Side-chain changes in a minibinder against an actinomycete NUDIX domain protein

The starting design is a 73-residue minibinder that sits against a NUDIX domain-containing protein from Actinomycetes, using its first and third helices and the loops at both ends of its chain.

Target sequence: MTFDLTAHIAGLARVRAAAGVLFRDSAGGVLLVRPTYKTGWEVPGGSVEADESPLAAARREVREELGVDFPVGRLLVVDWVAADGPWDAGLMFLFDGGTVSPAAVASIVLPPDELSGFEFVALASLDGFLRPRLARRVREALLTEGGVYLEGGYQTSPSRQSQISGADRSSGMTPGKT

Starting binder sequence: MVDISDALADKIVRRFPNSEEIKRVAARYKELAKIYRARKKAGLAPEPAVAAELEKLKPILKKAKQVISNSKG

Co-folded model of the target and the binder:
Amino acid sequence: MTFDLTAHIAGLARVRAAAGVLFRDSAGGVLLVRPTYKTGWEVPGGSVEADESPLAAARREVREELGVDFPVGRLLVVDWVAADGPWDAGLMFLFDGGTVSPAAVASIVLPPDELSGFEFVALASLDGFLRPRLARRVREALLTEGGVYLEGGYQTSPSRQSQISGADRSSGMTPGKT
Amino acid sequence: MVDISDALADKIVRRFPNSEEIKRVAARYKELAKIYRARKKAGLAPEPAVAAELEKLKPILKKAKQVISNSKG
């Protein structure tokens, strides 16, 4: 029997990945950073590199972008983003950074050739800072209990129906799990 | 003006591993940036030729940085 493992592997789908982290202040605002090379704001993070897990990439980007080794916790969301122009489809990961103290905030040191500033931004104000897809991703990550799978920043599952309450008006949708 | 650090230049090269142009541009930029910083530390005005070449190379590296950023989705 002859088969070509290399040919089989070459035929498998590939996606690119990026990873970011959601840090909050005591008021619940989300830490955003301002790139020097464009007008929009971003979540701390970046592309997953070769031989690197999404969690490892998140930790590396926190050290690179914030100049500190803040802890990175559990996964909050995976968002599948469709191919667009030259960009292959991707999986975008957001991890929980928890709440950072004022002392921790004071220790942030941005790389001035990449980032010009940072702000803690309320969830209600995200649309003034972030492109729509990223704002949806951040809100879903922080407002949905447990981890959530998204496509283009939208949940793909029907609204979760209450197992205990009969008053939920999410009927008519196929139930899903978060 | 030198506004692309050696660290960023190295990151750019790592993210374009098959681009001989990016390797050459980054290496030249870092070399000239070193000369520029040494003169500034000595309290001297930059050499016009060094400053001019840095400004010629900078857009290439900035474009590469923009491409890297656009991968974040």

None of these binders has been made or assayed, so all structures and binding effects are computed predictions. Near the binder's N terminus, S5 hydrogen-bonds to target D113 and L8 rests on target D113 and E114, while K11, R14 and R15 pair with target glutamates. The third helix runs past target Y37 and W87, and the backbone of binder G73 hydrogen-bonds to target R133 and R137. Every change is in the binder, and each variant is built on and compared with the best design so far, called the template.

L8R replaces the first-helix leucine that lies against target D113 and E114. With L8R introduced, predicted affinity falls sharply. The variant cannot be placed on the target with confidence, so its contacts are unknown. Arginine might seem suited to these acidic neighbors, but the result suggests that leucine's shape or nonpolar surface matters more than charge.

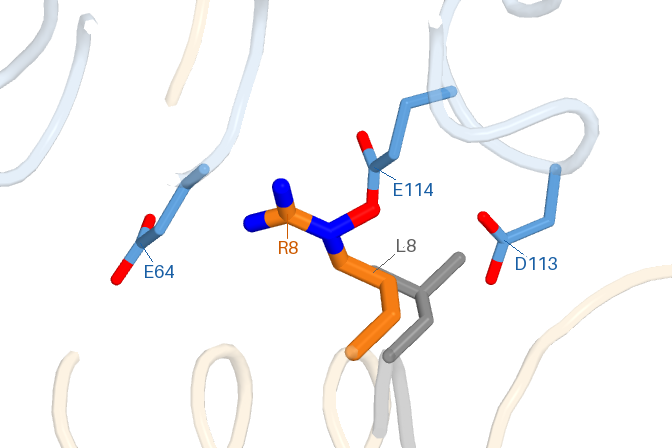
L8R with target E64, D113 and E114, showing the old side chain in gray, the new one in orange and target residues in blue. In every panel, a dashed line is a polar contact in that particular model; the description keeps to bonds found in a majority of the models.

D3N removes the charge from a residue in the N-terminal loop that only grazes target D113. With this change present, the binder's hold is expected to stay about the same, and the template is kept. The asparagine is just as peripheral. Binder K65 trades a hydrogen bond to the backbone of target D113 for a salt bridge with target E114, with no evident net benefit.

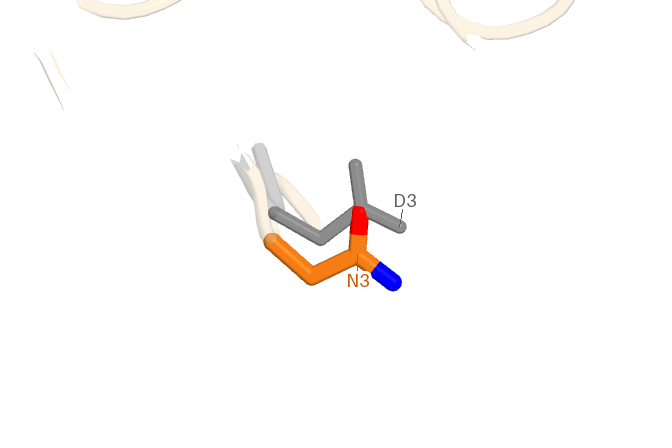
D3N, with no target residue near enough to be drawn.

L8D puts a short acidic side chain in place of the leucine on target D113 and E114. The prediction is much weaker binding than the template's. No reliable bound arrangement emerges. Repulsion from the target's acids may contribute, but since both charges fare badly here, loss of leucine's packing is the simpler explanation.

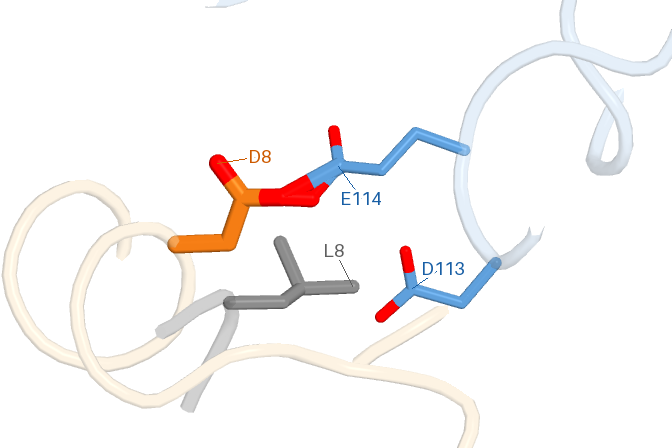
L8D beside target D113 and E114.

N70S shortens a third-helix residue that makes only glancing contact with target W87. The N70S interface is predicted to bind about as well as before, and the change is not kept. The serine settles against W87, and binder Q66 gains packing on target Y37 and a hydrogen bond to its backbone, but these additions appear to count for little.

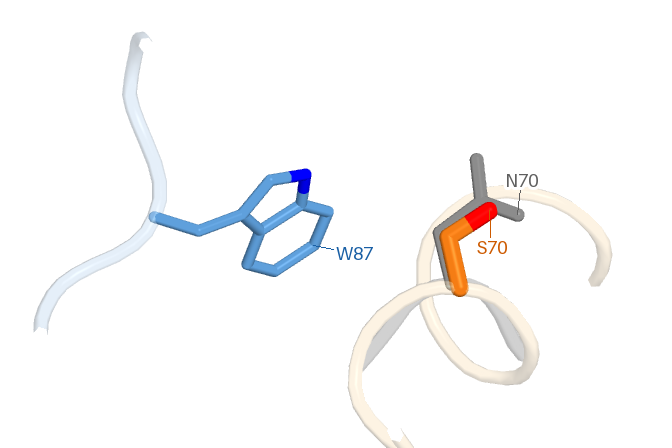
N70S beside target W87.

D3L makes the loop aspartate at the edge of target D113 nonpolar. With D3L introduced, predicted affinity rises, and this variant becomes the template. The leucine itself hardly reaches the target, but binder V2 now packs against D113. Binder K65 shifts to target E114, as it does with D3N, and binder K72 loses a salt bridge to target E65. Because asparagine also removes the charge and brings no gain, leucine may help by altering how the loop sits.

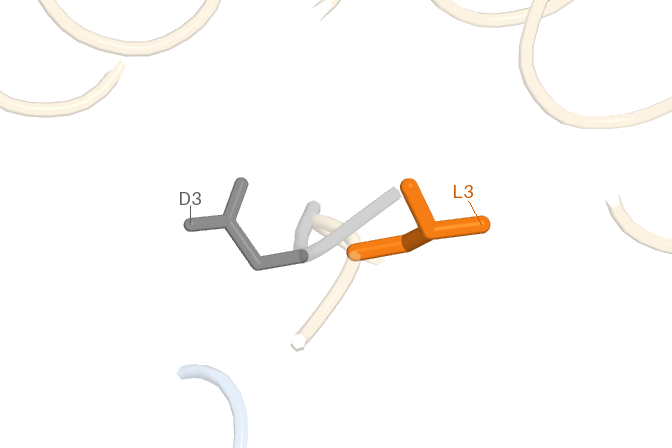
D3L, with no target residue within drawing distance.

S5K replaces a loop serine that hydrogen-bonds to target D113 through both its backbone and its side chain. With lysine present, the binder's hold is expected to loosen. Only the backbone bond survives, and binder V2 loses its contact with D113. A short hydroxyl side chain probably meets this aspartate in a geometry that a long lysine cannot match, despite its complementary charge.

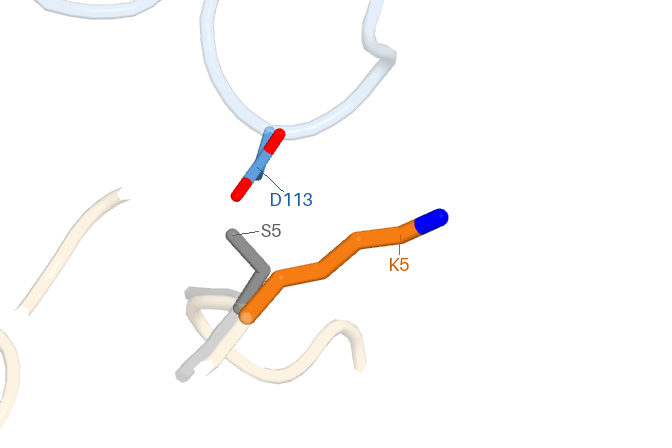
S5K beside target D113.

K72Y changes a third-helix lysine that, in the current template, lies against target A18, E42 and G46 and forms a salt bridge with E42. Computed binding weakens relative to the template. Tyrosine keeps A18 and reaches target M92 but gives up E42 and G46, while binder K65 loses its bridge to target E114. The new nonpolar contact seems a poor exchange for the charge pairing.

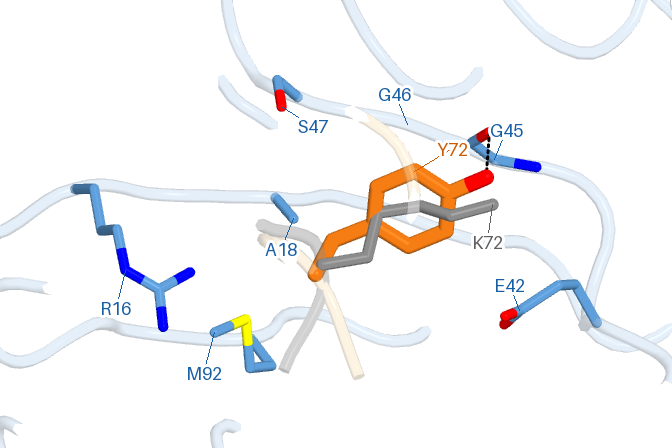
K72Y among target residues including A18, E42, G46 and M92.

K62V+G73I alters a third-helix lysine, which hydrogen-bonds to the backbone of target T36 and rests on target Y37, and the terminal glycine, whose backbone binds target R133 and R137. This interface is predicted to bind much as the template's does, and neither change is carried forward. Valine retains only Y37. Isoleucine keeps the R137 bond and packs against target A18, V81 and G90, while the backbone of binder K72 takes over R133. Binder Q66, S69 and N70 lose contacts with target K38. Gains and losses may cancel, although the separate effects are unresolved.

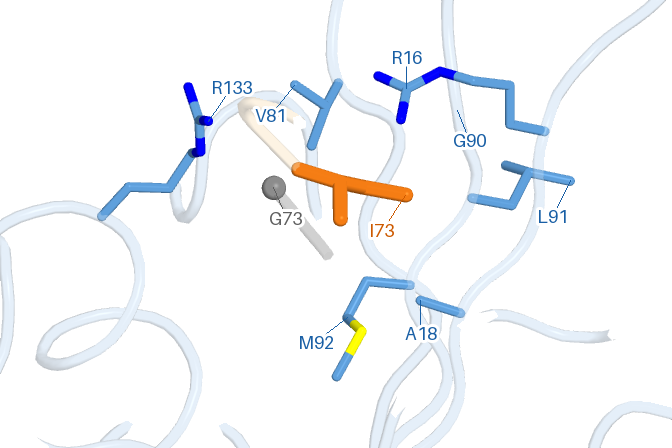
G73I among target residues including A18, V81, G90 and R133.

A7R places a long basic side chain on the first helix, where alanine has no persistent contact with the target. With A7R introduced, predicted affinity rises, and the change joins the template. The arginine makes no steady contact in this model either, so the contacts do not explain the gain. General attraction to the acidic surface facing this helix is one possibility.

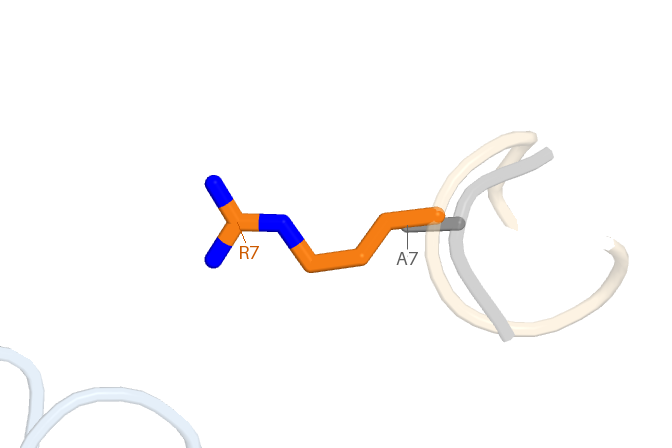
A7R, with no target residue close enough to appear.

N70D gives a negative charge to the asparagine that now rests on target W87. With aspartate present, the binder's hold is expected to tighten, and this variant becomes the template. The new residue stays on W87 and adds a salt bridge with target K38. As the size is nearly unchanged and serine brings no gain here, the charge pair is the likely cause.

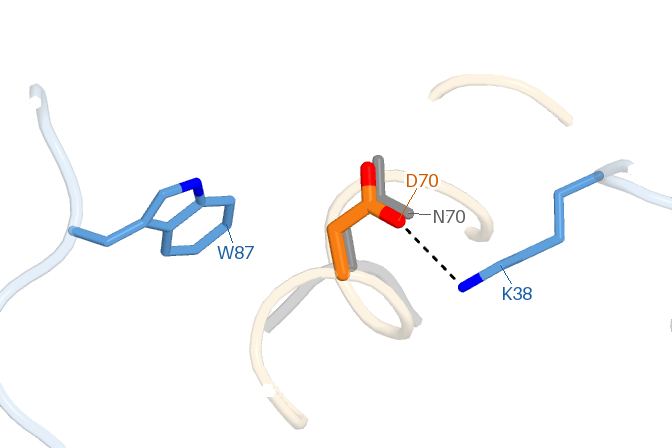
N70D with target K38 and W87.

S71V replaces a third-helix serine that hydrogen-bonds to target S47, touches target W87 and binds target R16 through its backbone. The prediction is a large loss of binding. Valine keeps only the backbone bond. Binder D70 also loses K38 and W87, and binder K72 loses target A18, suggesting that a branched side chain crowds this spot and displaces the end of the helix.

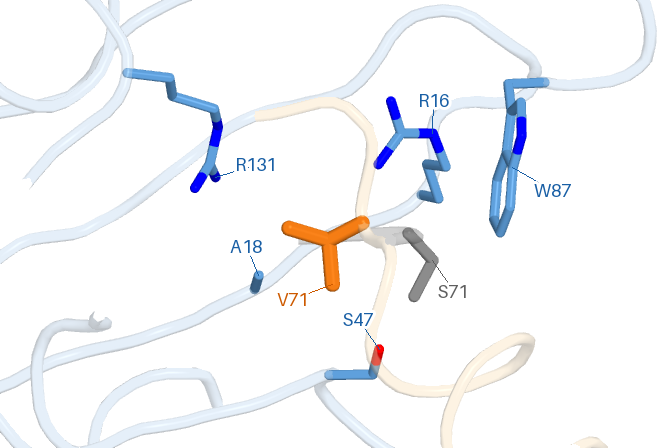
S71V among target residues including R16, S47 and W87.

D70W substitutes a large aromatic residue for the aspartate that pairs with target K38 and leans on target W87. The D70W interface is predicted to bind worse. Tryptophan still contacts W87 but cannot form the salt bridge. Binder K72 loses its packing on target A18 and its bridge to target E42. New contacts from binder S69 to K38 and from K72 to the backbone of target G45 apparently do not compensate.

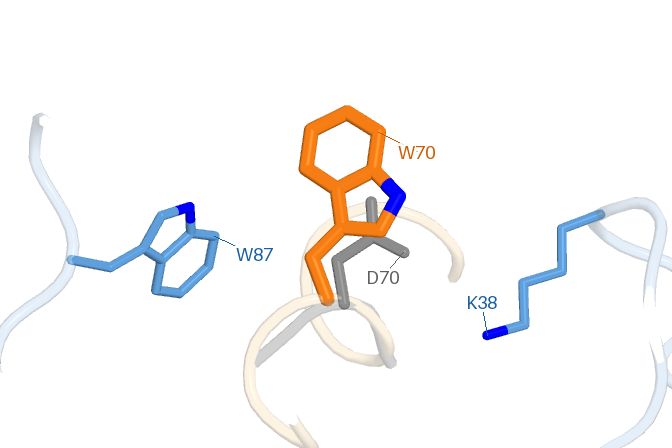
D70W with target K38 and W87.

D70Q exchanges the same aspartate, between target K38 and W87, for a neutral amide. With D70Q introduced, predicted affinity falls. Packing on W87 remains, but the salt bridge goes, as do the hydrogen bond from binder S69 to K38 and the bridge from binder K72 to target E42. Every residue tried at position 70 can touch W87, so negative charge appears to be what sets aspartate apart.

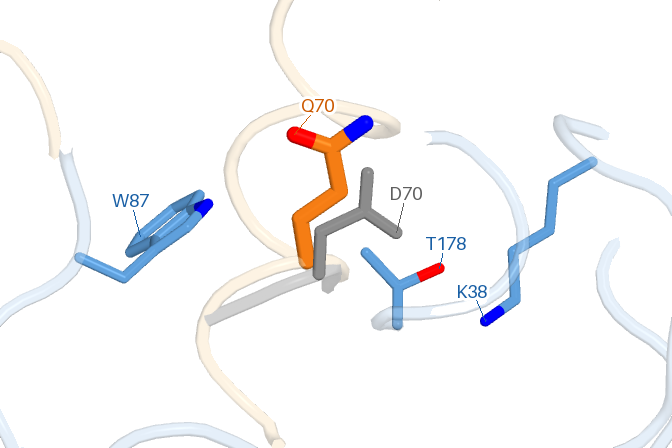
D70Q with target K38, W87 and T178.

S69F enlarges a third-helix serine that sits on target Y37 and hydrogen-bonds to target K38. With phenylalanine present, the binder's hold is expected to loosen greatly. The ring spreads over target P35, Y37, K38 and E42, but the hydrogen bond is gone. Binder K62 no longer packs against Y37, binder V2 leaves target P112, and charge pairs along the first helix rearrange. Such distant effects suggest that the added bulk shifts the whole binder.

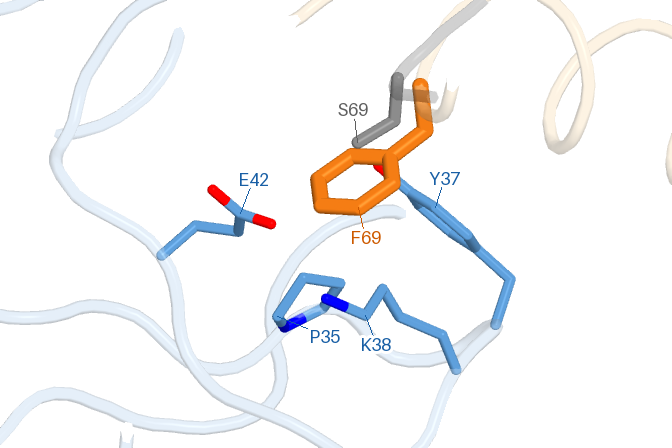
S69F with target P35, Y37, K38 and E42.

R15N+S71G shortens a first-helix arginine that by now only brushes target S47, and removes the serine side chain that contacts target S47 and W87. Computed binding improves, and both changes enter the template. Asparagine hydrogen-bonds to target E49, and glycine preserves the backbone bond to target R16. Binder V67 takes over from binder D70 against W87, and binder K65 gains packing on target E114. Neither change can be credited alone. Still, glycine gives up the same serine contacts as valine, which points to bulk as the likelier problem in S71V.

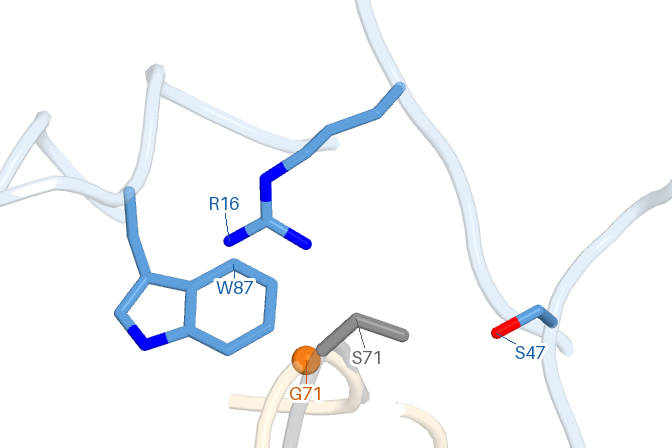
S71G with target R16, S47 and W87.

R14H+G73M changes a first-helix arginine, which pairs with target E49 while lying near the like-charged target R60, and the terminal glycine held by target R133 and R137. This interface is predicted to bind far worse. Histidine touches E49 without a salt bridge, and methionine keeps only the backbone bond to R137. Binder N15 loses its bond to E49, and binder K65 and K72 lose packing on target E114 and A18, respectively. Weaker anchoring at either site could be responsible, as neither change is examined alone.

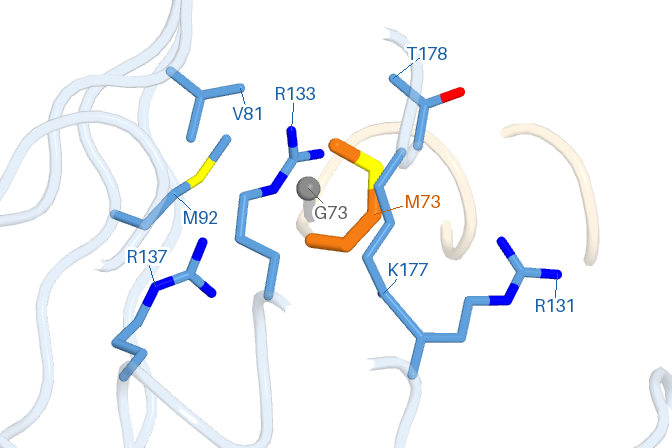
G73M among target residues including V81, M92, R133 and R137.

The best design overall is the R15N+S71G variant, which carries D3L+A7R+R15N+N70D+S71G relative to the start. It is predicted to bind far better than the starting design, and its interface is modelled with confidence. In this model binder R7 does reach the target, forming salt bridges with E64 and E114.

Final binder sequence: MVLISDRLADKIVRNFPNSEEIKRVAARYKELAKIYRARKKAGLAPEPAVAAELEKLKPILKKAKQVISDGKG

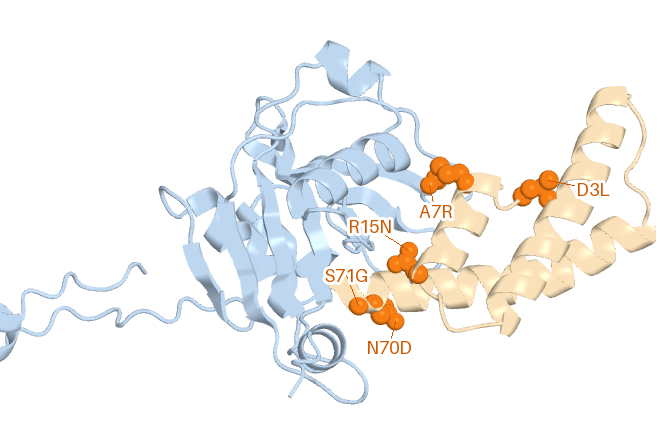
The final complex, with the target in pale blue, the binder in pale orange and side chains that differ from the start as orange spheres.

For this target, the predictions favor a basic first helix, with binder R7 and K11 facing target E64 and E114, and binder R14 and the polar N15 facing target E49. Near target D113 they favor a small hydrogen-bonding serine at binder position 5 and leucines at positions 3 and 8. On the third helix, the best design places binder K62 by target T36 and Y37 and pairs binder K65 and K72 with target E114 and E42. Target K38 is best served by a small polar residue at binder position 69 and an aspartate at 70. Glycines at binder positions 71 and 73 suffice for the backbone bonds to target R16, R133 and R137.

The predictions argue against either charge at binder position 8, lysine at 5, aromatic replacements at 69, 70 or 72, loss of the negative charge at 70, valine at 71, and the R14H+G73M combination. Toward the binder's C terminus, they generally favor compact residues and well-placed charges over larger side chains that simply touch more of the target.